The binder covers a mixed surface on an SRPBCC domain-containing protein from Bacteroidota: a helix that carries aromatic, methionine and acidic side chains, together with a nearby hydrophobic patch and polar loops. The binder is a 75-residue minibinder. Nothing here is measured in the laboratory; all structures and outcomes come from computational prediction.

Target sequence: MKVISKSIEIAAPKERIWDVLLKDKYGRIWMDIFSPGSHALTDWELGSKVIFTDGSGGGIFGRIIMKEPYKIISVEYDGLLKNNLEDTTSEEAKPWIGTHETYKLTEKENKTLLEIESDMIDDYYDMMAEHWDKALLKIEELAISA

Starting design: SKYRKELIKAFQNLTKKDTEENRKKVLEAFRKLVKSEKASGKGFSGPSLFLFNMIFNYVKHTGDPDLYEKLQKEL

Modelled complex:
């Protein structure tokens, strides 16, 4: 297990970038980089369930374990979706249980630093790091096109 | 495993440029990984199962039923 750590400095306020990260209409655009049709099913409230799915019946689910509006949001994963059912016990799901994905915003002057950290299985690190590079550019594009 | 890394690379190439050649390379790498894991006698590893699901979702989304069927037959 490795940690993908990526950042991008965006010429937009943290509130705008927060909307791009969390609102469904934007999420369906930048999450598509990871798998066609990807989006989040959640209210983004602390303690609530979050499901990231691509509509195939597959996905990953967890809980919002940290939320400070416009500053940080963190997910701890609990399992995978398989055929639209929660899978918390299989050999496929086990490596993901207890892993984290975190988005952090730090606003300074006229720019905002967006940092992501994502736990990743070693074999996927290079591919998913490349996907994050593309996703961060898409997030920037959405944020500055107000 | 080296076979999983090979399949990941072939899949990455396919998603960048979806050509018949790259589809064939994914199928070939898929066969090698499946054969290797079946030979272990312990079933498919979690990381490999996750990779298979990613590949099947991609192939289903692009509407290539021939490749989908060929991949299923290897399992």
């Amino acid at each position: 297990m490795k940690v993908i750590s990526k950042s991008i400095e965006i010429a937009a306020p943290k509130e705008r970038i927060w909307d791009v990260l969390l609102k469904d209409k934007y999420g369906r655009i930048w999450m598509d980089i990871f798998s066609p049709g990807s989006h989040a099913l959640t209210d983004w409230e602390l303690g609530s369930k979050v499901i990231f799915t691509d509509g195939s019946g597959g996905g990953i689910f967890g809980r919002i374990i940290m939320k400070e509006p416009y500053k940080i949001i963190s997910v701890e994963y609990d399992g995978l979706l398989k055929n639209n059912l929660e899978d918390t016990t299989s050999e496929e799901a086990k490596p993901w249980i207890g892993t984290h994905e975190t988005y952090k915003l730090t606003e300074k002057e006229n720019k905002t630093l967006l940092e992501i950290e994502s736990d990743m299985i070693d074999d996927y690190y290079d591919m998913m790091a490349e996907h994050w590079d593309k996703a961060l550019l898409k997030i920037e594009e959405l944020a500055i096109s107000a | 495993s080296k076979y999983r890394k090979e399949l990941i690379k072939a899949f990455q190439n396919l998603t960048k440029k979806d050509t018949e050649e790259n589809r064939k390379k994914v199928l070939e790498a898929f066969r090698k990984l499946v054969k290797s894991e079946k030979a272990s006698g312990k079933g498919f590893s979690g990381p490999s199962l996750f990779l298979f699901n990613m590949i099947f979702n991609y192939v289903k989304h692009t509407g290539d039923p021939d490749l989908y069927e060929k991949l299923q037959k290897e399992l």

At the start, binder helix 1 lies along target D123, Y124, M127 and E130, while binder helix 3 reaches from target Y124, L80 and W96 to the loops holding target S35, P36 and D54. Each variant is built on, and compared with, the working design, meaning the best design so far.

The first variant combines S1L and K16M. Binder S1 only grazes target D123, whereas K16 forms a salt bridge with target E130. The pair is predicted to impair binding. The variant cannot be placed reliably on the target. Loss of the charge pair is a plausible cause, although neither substitution is tested alone.

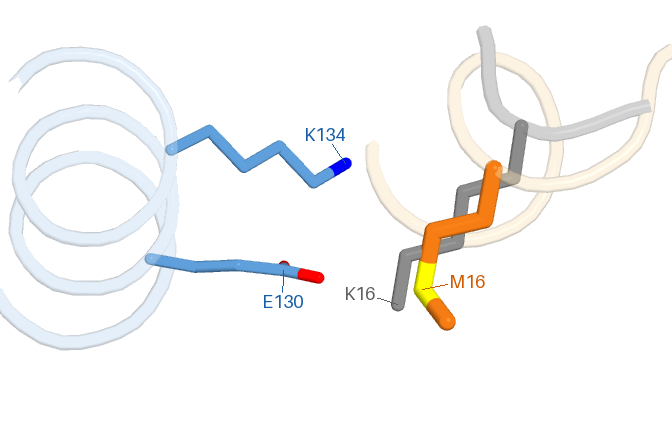
K16M is shown near target E130 and K134, with the old side chain in gray, the new one in orange and target residues in blue. Throughout, dashed lines are the polar contacts of just the one model drawn; the text counts only contacts that most of the models share.

F50R replaces a binder ring that rests against target L80, W96 and Y124. Predicted binding is looser than for the working design. No dependable binding arrangement emerges, probably because a charged arginine is a poor match for this largely nonpolar patch.

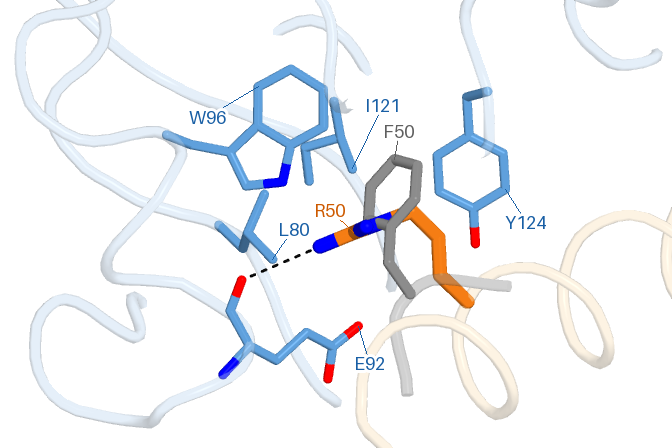
F50R is shown with target L80, E92, W96, I121 and Y124.

G46R, P47G, F50Q and N57W together alter binder helix 3. G46 skims target E91 and E92, P47 makes a backbone hydrogen bond to target Y124, F50 occupies the hydrophobic patch, and N57 hydrogen-bonds to target S35 and D54. Relative to the working design, the variant is modelled as a poorer binder. Its placement is uncertain, and the loss cannot be assigned to one substitution.

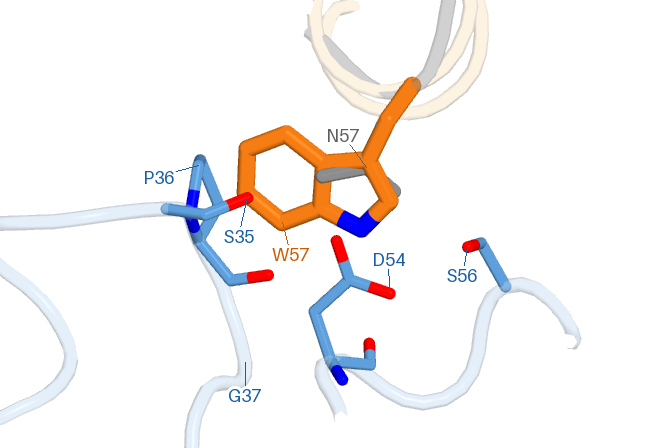
N57W, overlaid on the earlier pose, is shown with target S35, P36, D54 and S56.

F50Q and L51V change two binder residues that both lie against target Y124, with L51 adding a backbone hydrogen bond to it. Computed affinity worsens. The new contacts are unresolved, but every variant so far that puts a polar residue at position 50 fares worse, which suggests a need for nonpolar bulk there.

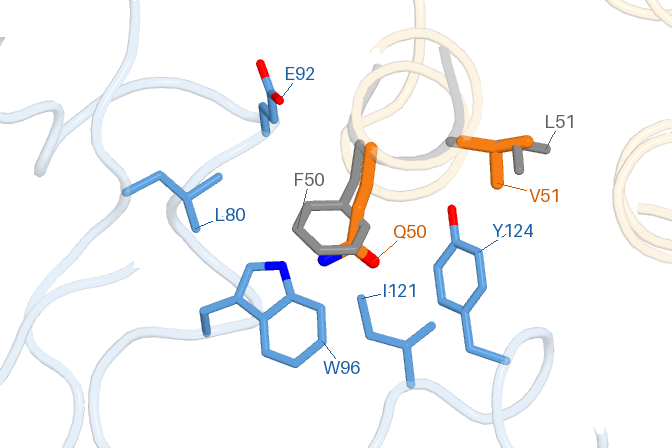
F50Q and L51V, overlaid on the earlier pose, are shown with target L80, W96 and Y124.

G46V adds a side chain where binder helix 3 passes close to target E91 and E92. The substitution weakens predicted affinity. With no trustworthy pose, the contacts offer no explanation; a branched side chain may crowd the acidic loop or restrict a backbone that needs glycine's freedom.

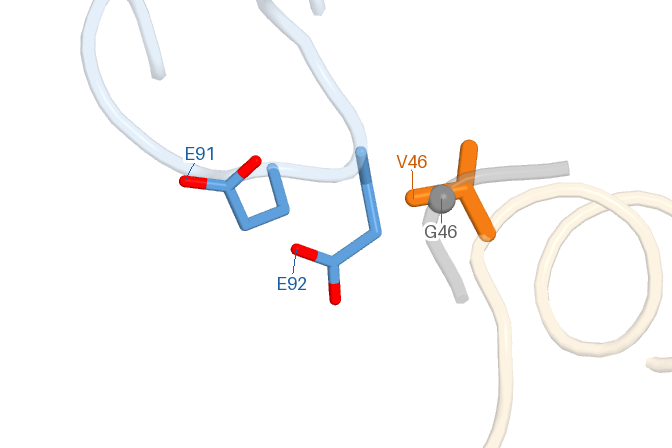
G46V is shown beside target E91 and E92.

Y58W enlarges a binder helix 3 residue that has no lasting contact with the target. Binding is not expected to change appreciably. The tryptophan reaches target P36, but this contact apparently adds little, and the starting sequence remains the working design.

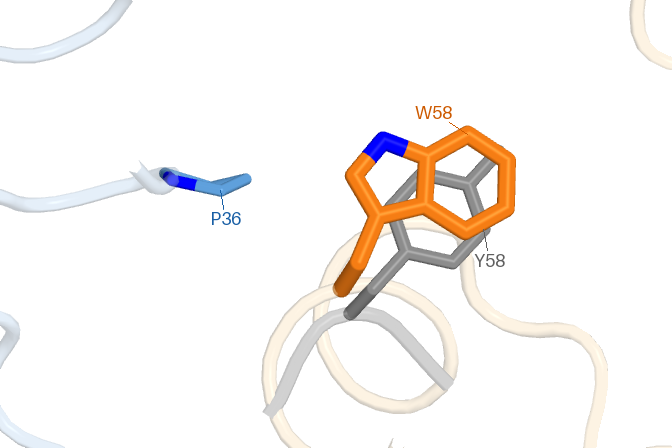
Y58W is shown beside target P36.

P47L replaces the proline near the start of binder helix 3, whose contact is a backbone hydrogen bond to target Y124. Predicted binding is far tighter, and the variant becomes the working design. Leucine keeps the hydrogen bond and nestles among target L80, E92, I121 and Y124, probably filling nonpolar space that proline cannot reach. The binder also shifts. Its R4 trades target D123 for target E92, F11 meets target M127, and K42 gains a backbone hydrogen bond to target K82. Binder Q12 loses its hydrogen bond to target E130, and L49 leaves target E92.

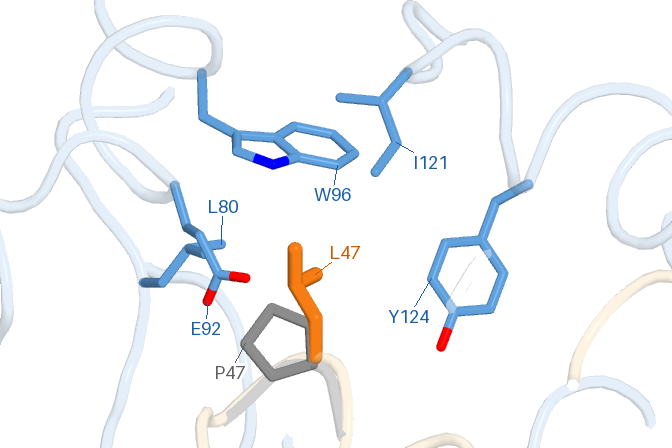
P47L is shown with target L80, E92, I121 and Y124, with the old binder overlaid on the new pose.

The next variant pairs S1H with N53V. Binder S1 lightly brushes target D123, and N53, in the shifted pose, hydrogen-bonds to target S35, D54 and the backbone of P36. Compared with the working design, this is predicted to be a far poorer binder. It has no reliable placement. Position 53 is the likelier cause because it has more to lose, though the pair alone cannot establish that.

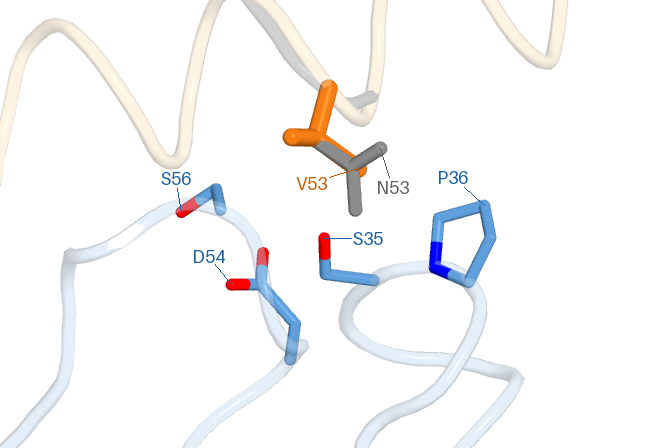
N53V, overlaid on the earlier pose, is shown with target S35, P36, D54 and S56.

I8L and F44Y are both conservative substitutions. Binder I8 sits against target D123 and Y124, while F44, in a binder loop, grazes target K82 and N83. Computed affinity worsens sharply. L8 keeps its neighbours and adds target M127, and Y44 remains marginal. Elsewhere, binder L47 loses its packing against target Y124, and binder M54 parts from target M128. Disturbed helix 3 packing may explain the drop, but which substitution causes it is unknown.

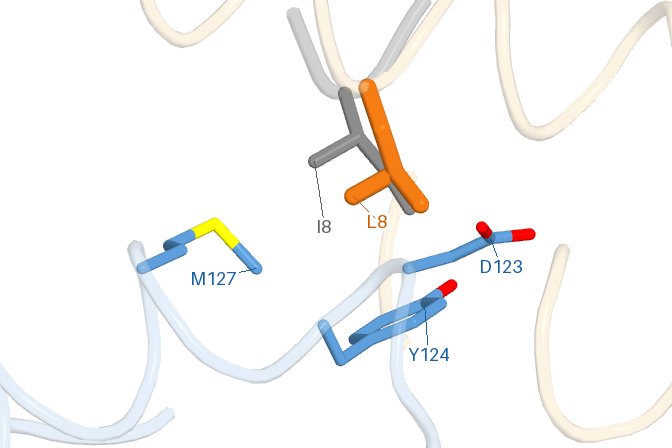
I8L is shown with target D123, Y124 and M127.

N53V alone removes the binder amide that bonds to target S35, D54 and P36. It greatly weakens predicted affinity. The pose is again undetermined, and this substitution is enough to produce a large loss without S1H. Valine is nonpolar and branches close to the backbone, so it probably suits neither the polar target loops nor the binder helix.

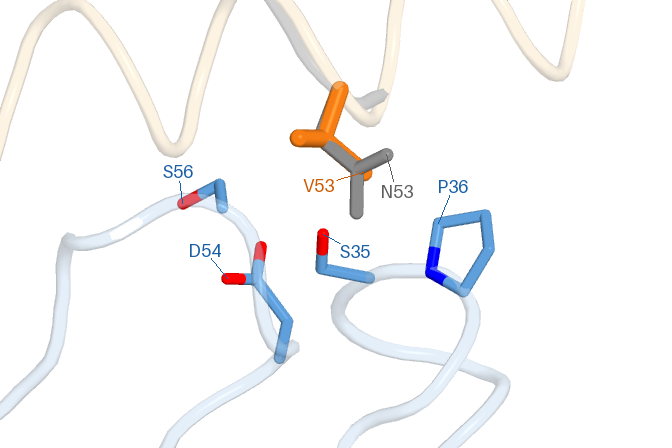
The single substitution N53V, overlaid on the earlier pose, is shown with target S35, P36, D54 and S56.

R4I, F11V, L49N and N57F span both contact helices. Binder R4 pairs with target E92, F11 touches target M127, L49 lies on target S56 and G57, and N57 meets target P36. The set is predicted to impair binding severely. No credible complex results, and the effect of removing a charge cannot be separated from the changes in size and polarity.

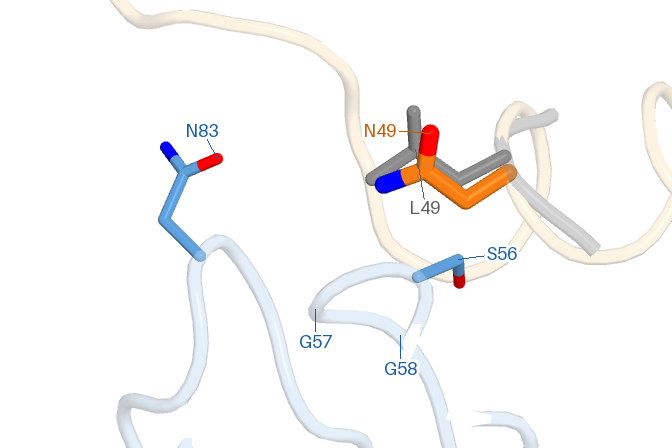
L49N is shown with target S56, G57, G58 and N83.

K42Y, L47F, L51Q and M54F arrive together. Binder K42 has a backbone hydrogen bond to target K82, L47 fills the space by target L80, I121 and Y124, L51 leans on target Y124, and M54 contacts target F34, S35, M127 and M128. Modelled binding is far looser. The new contacts cannot be read; larger rings may overfill the interface while glutamine makes it more polar, but neither effect is isolated.

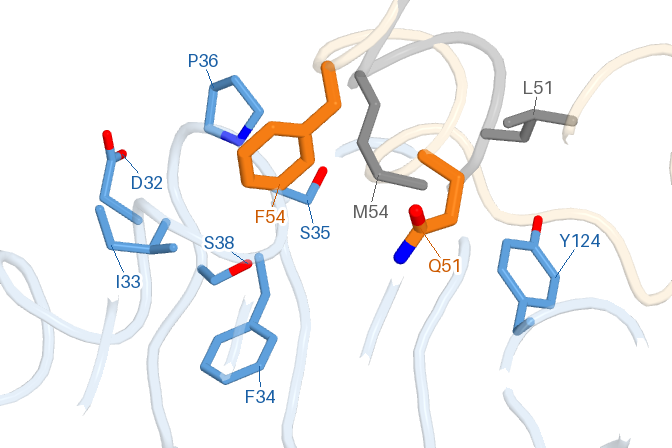
M54F and L51Q, overlaid on the earlier pose, are shown with target F34, S35, P36 and Y124.

K16R and L47G change, respectively, the binder's salt bridge to target E130 and its leucine beside target L80, I121 and Y124. Relative to the working design, the variant is expected to be a poorer binder. R16 preserves the salt bridge, but G47 retains only a glancing contact with target Y124. The pose moves, and binder R4 and S45 lose their bonds to target E92. Removal of the leucine is the likelier cause, given the earlier effect of P47L.

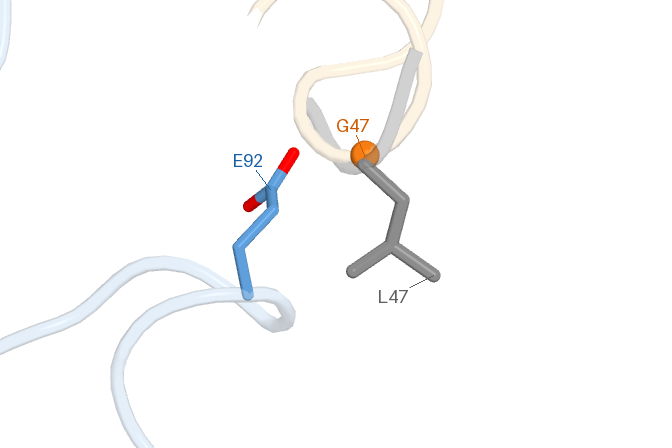
L47G is shown near target E92, with the old binder overlaid on the new pose.

K5R and Q12M lie in binder helix 1, where K5 rests on target D123 and Q12 on target M127. Predicted affinity improves, and both substitutions enter the working design. R5 adds a salt bridge to target D123, and M12 spreads across target D126 and M127. Better charge pairing and broader nonpolar contact could each contribute.

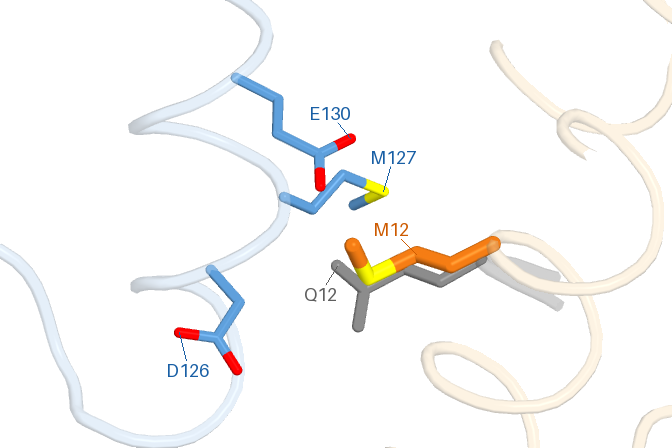
Q12M is shown with target D126, M127 and E130.

N53D and M54L alter adjacent binder residues. N53 bonds to target S35, D54 and P36, and M54 lies against target S35, M127 and M128. The pair leaves computed affinity about as it is and is not carried forward. In a shifted pose, D53 forms a salt bridge with target K82 but approaches the like charge of target E92, while L54 makes only light contacts. Gains and losses may cancel, and the asparagine's hydrogen bonds appear dispensable in this arrangement.

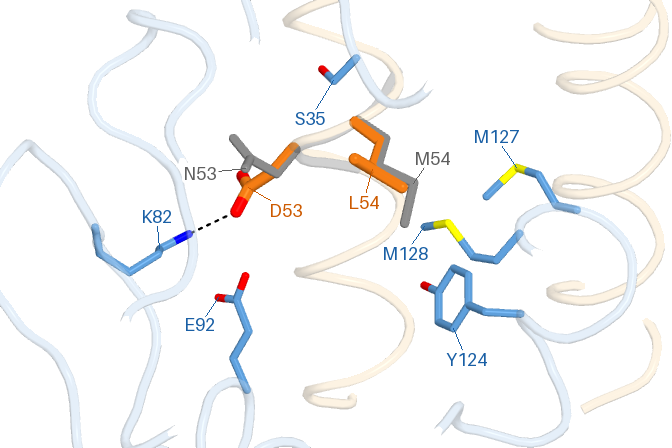
M54L and N53D are shown with target S35, K82, E92, M127 and M128, with the old binder overlaid on the new pose.

Another variant combines T15E, N53S, M54L and F56L. Binder T15 and F56 have no persistent target contact, N53 bonds to the target's polar loops, and M54 touches target S35, M127 and M128. The combination is predicted to improve binding and becomes the working design. E15 lies against target H131 and hydrogen-bonds to it, S53 and L54 make only faint contacts, and L56 stays off the interface. As the binder shifts, R4 returns from target E92 to target D123, M12 reaches target E130, and L47 meets target P95. The histidine contact and the repositioning are plausible sources of the gain, but no substitution can be credited individually.

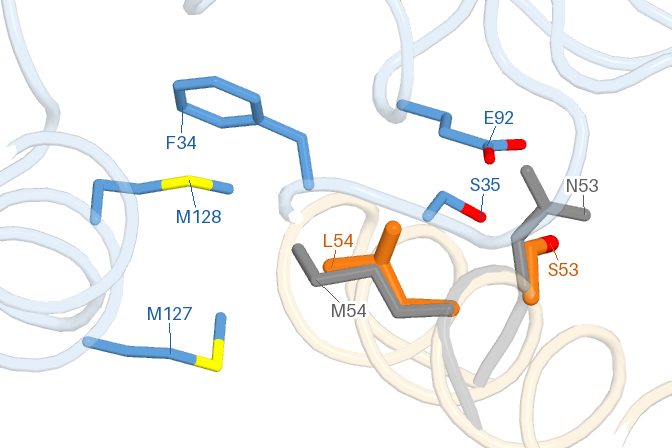
M54L and N53S are shown with target F34, S35, E92, M127 and M128, with the old binder overlaid on the new pose.

L51M replaces a binder leucine that contacts target Y124 through both packing and a backbone hydrogen bond. Predicted binding is about indistinguishable from that of the working design, which is retained. M51 touches target Y124 and M127, but binder R5 loses its salt bridge to target D123 and L47 leaves target P95. Methionine seems to redistribute contacts without a net benefit.

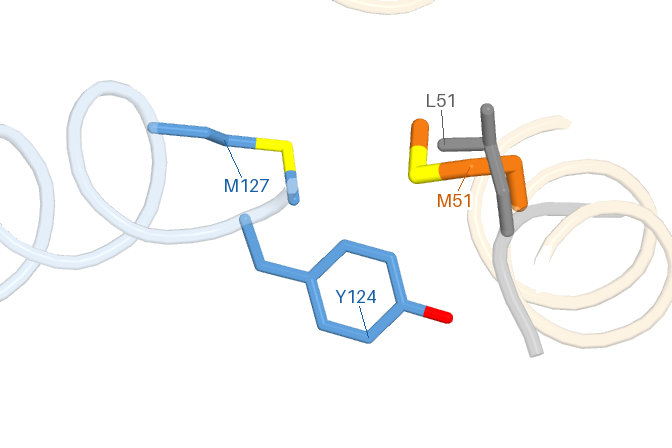
L51M is shown with target Y124 and M127.

R5L, I8M, E15F and L47I all change binder interface residues. R5 pairs with target D123, I8 contacts target D123, Y124 and M127, E15 bonds to target H131, and L47 sits among target P95, I121 and Y124. Against the working design, the variant is modelled as a far poorer binder. Its position on the target is unresolved. Lost polar bonds and altered side-chain shapes are both possible causes.

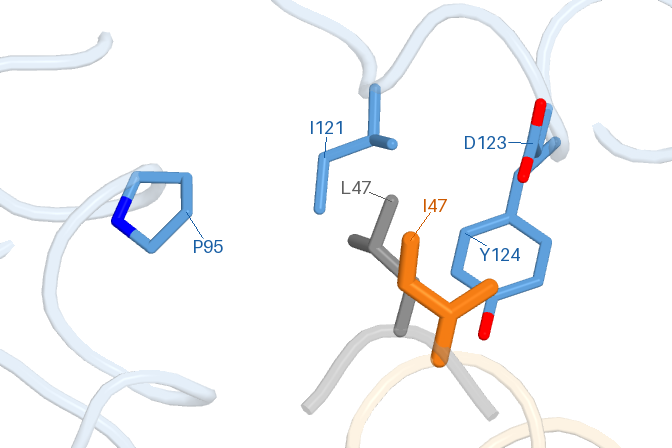
L47I is shown with target P95, I121, D123 and Y124.

The best design overall carries K5R, Q12M, T15E, P47L, N53S, M54L and F56L. Its interface is modelled with confidence, and it is predicted to bind far better than the starting design.

Final design: SKYRRELIKAFMNLEKKDTEENRKKVLEAFRKLVKSEKASGKGFSGLSLFLFSLILNYVKHTGDPDLYEKLQKEL

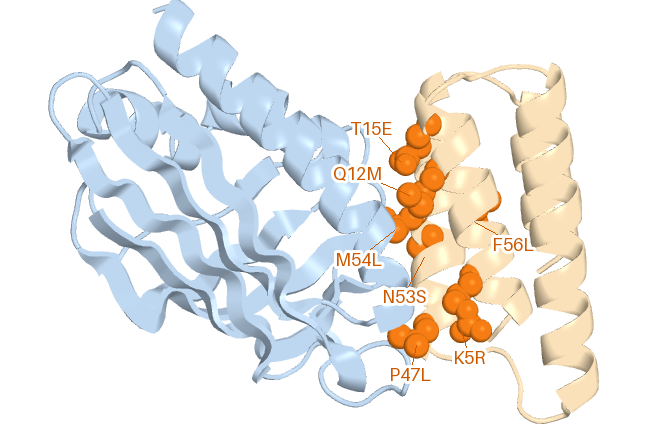
The final complex is shown with the target in pale blue, the binder in pale orange and the side chains that differ from the start as orange spheres.

The predictions favor a nonpolar core around target Y124 and M127. Leucine at binder position 47 has the clearest support, as the only substitution to give a gain on its own. Beside it, the binder does best with phenylalanine at 50, facing target L80 and W96, and with leucine or methionine at 51. Binder I8, F11 and M12 cover target M127. Around this core, the favored design places arginines at 4 and 5 against target D123, lysine at 16 against target E130 and glutamate at 15 against target H131, and its N57 hydrogen-bonds to target S35 and D54. The evidence for helix 1 and position 57 comes only from combined substitutions.

The predictions disfavor arginine at binder position 50 and valine at 46 or 53, whereas the small polar residues serine and aspartate are tolerated at 53 alongside M54L. Combinations that put glutamine at 50 or replace L47 or I8 also fare worse, even when the replacement is a close chemical relative, which suggests that side-chain shape matters here as well as hydrophobicity.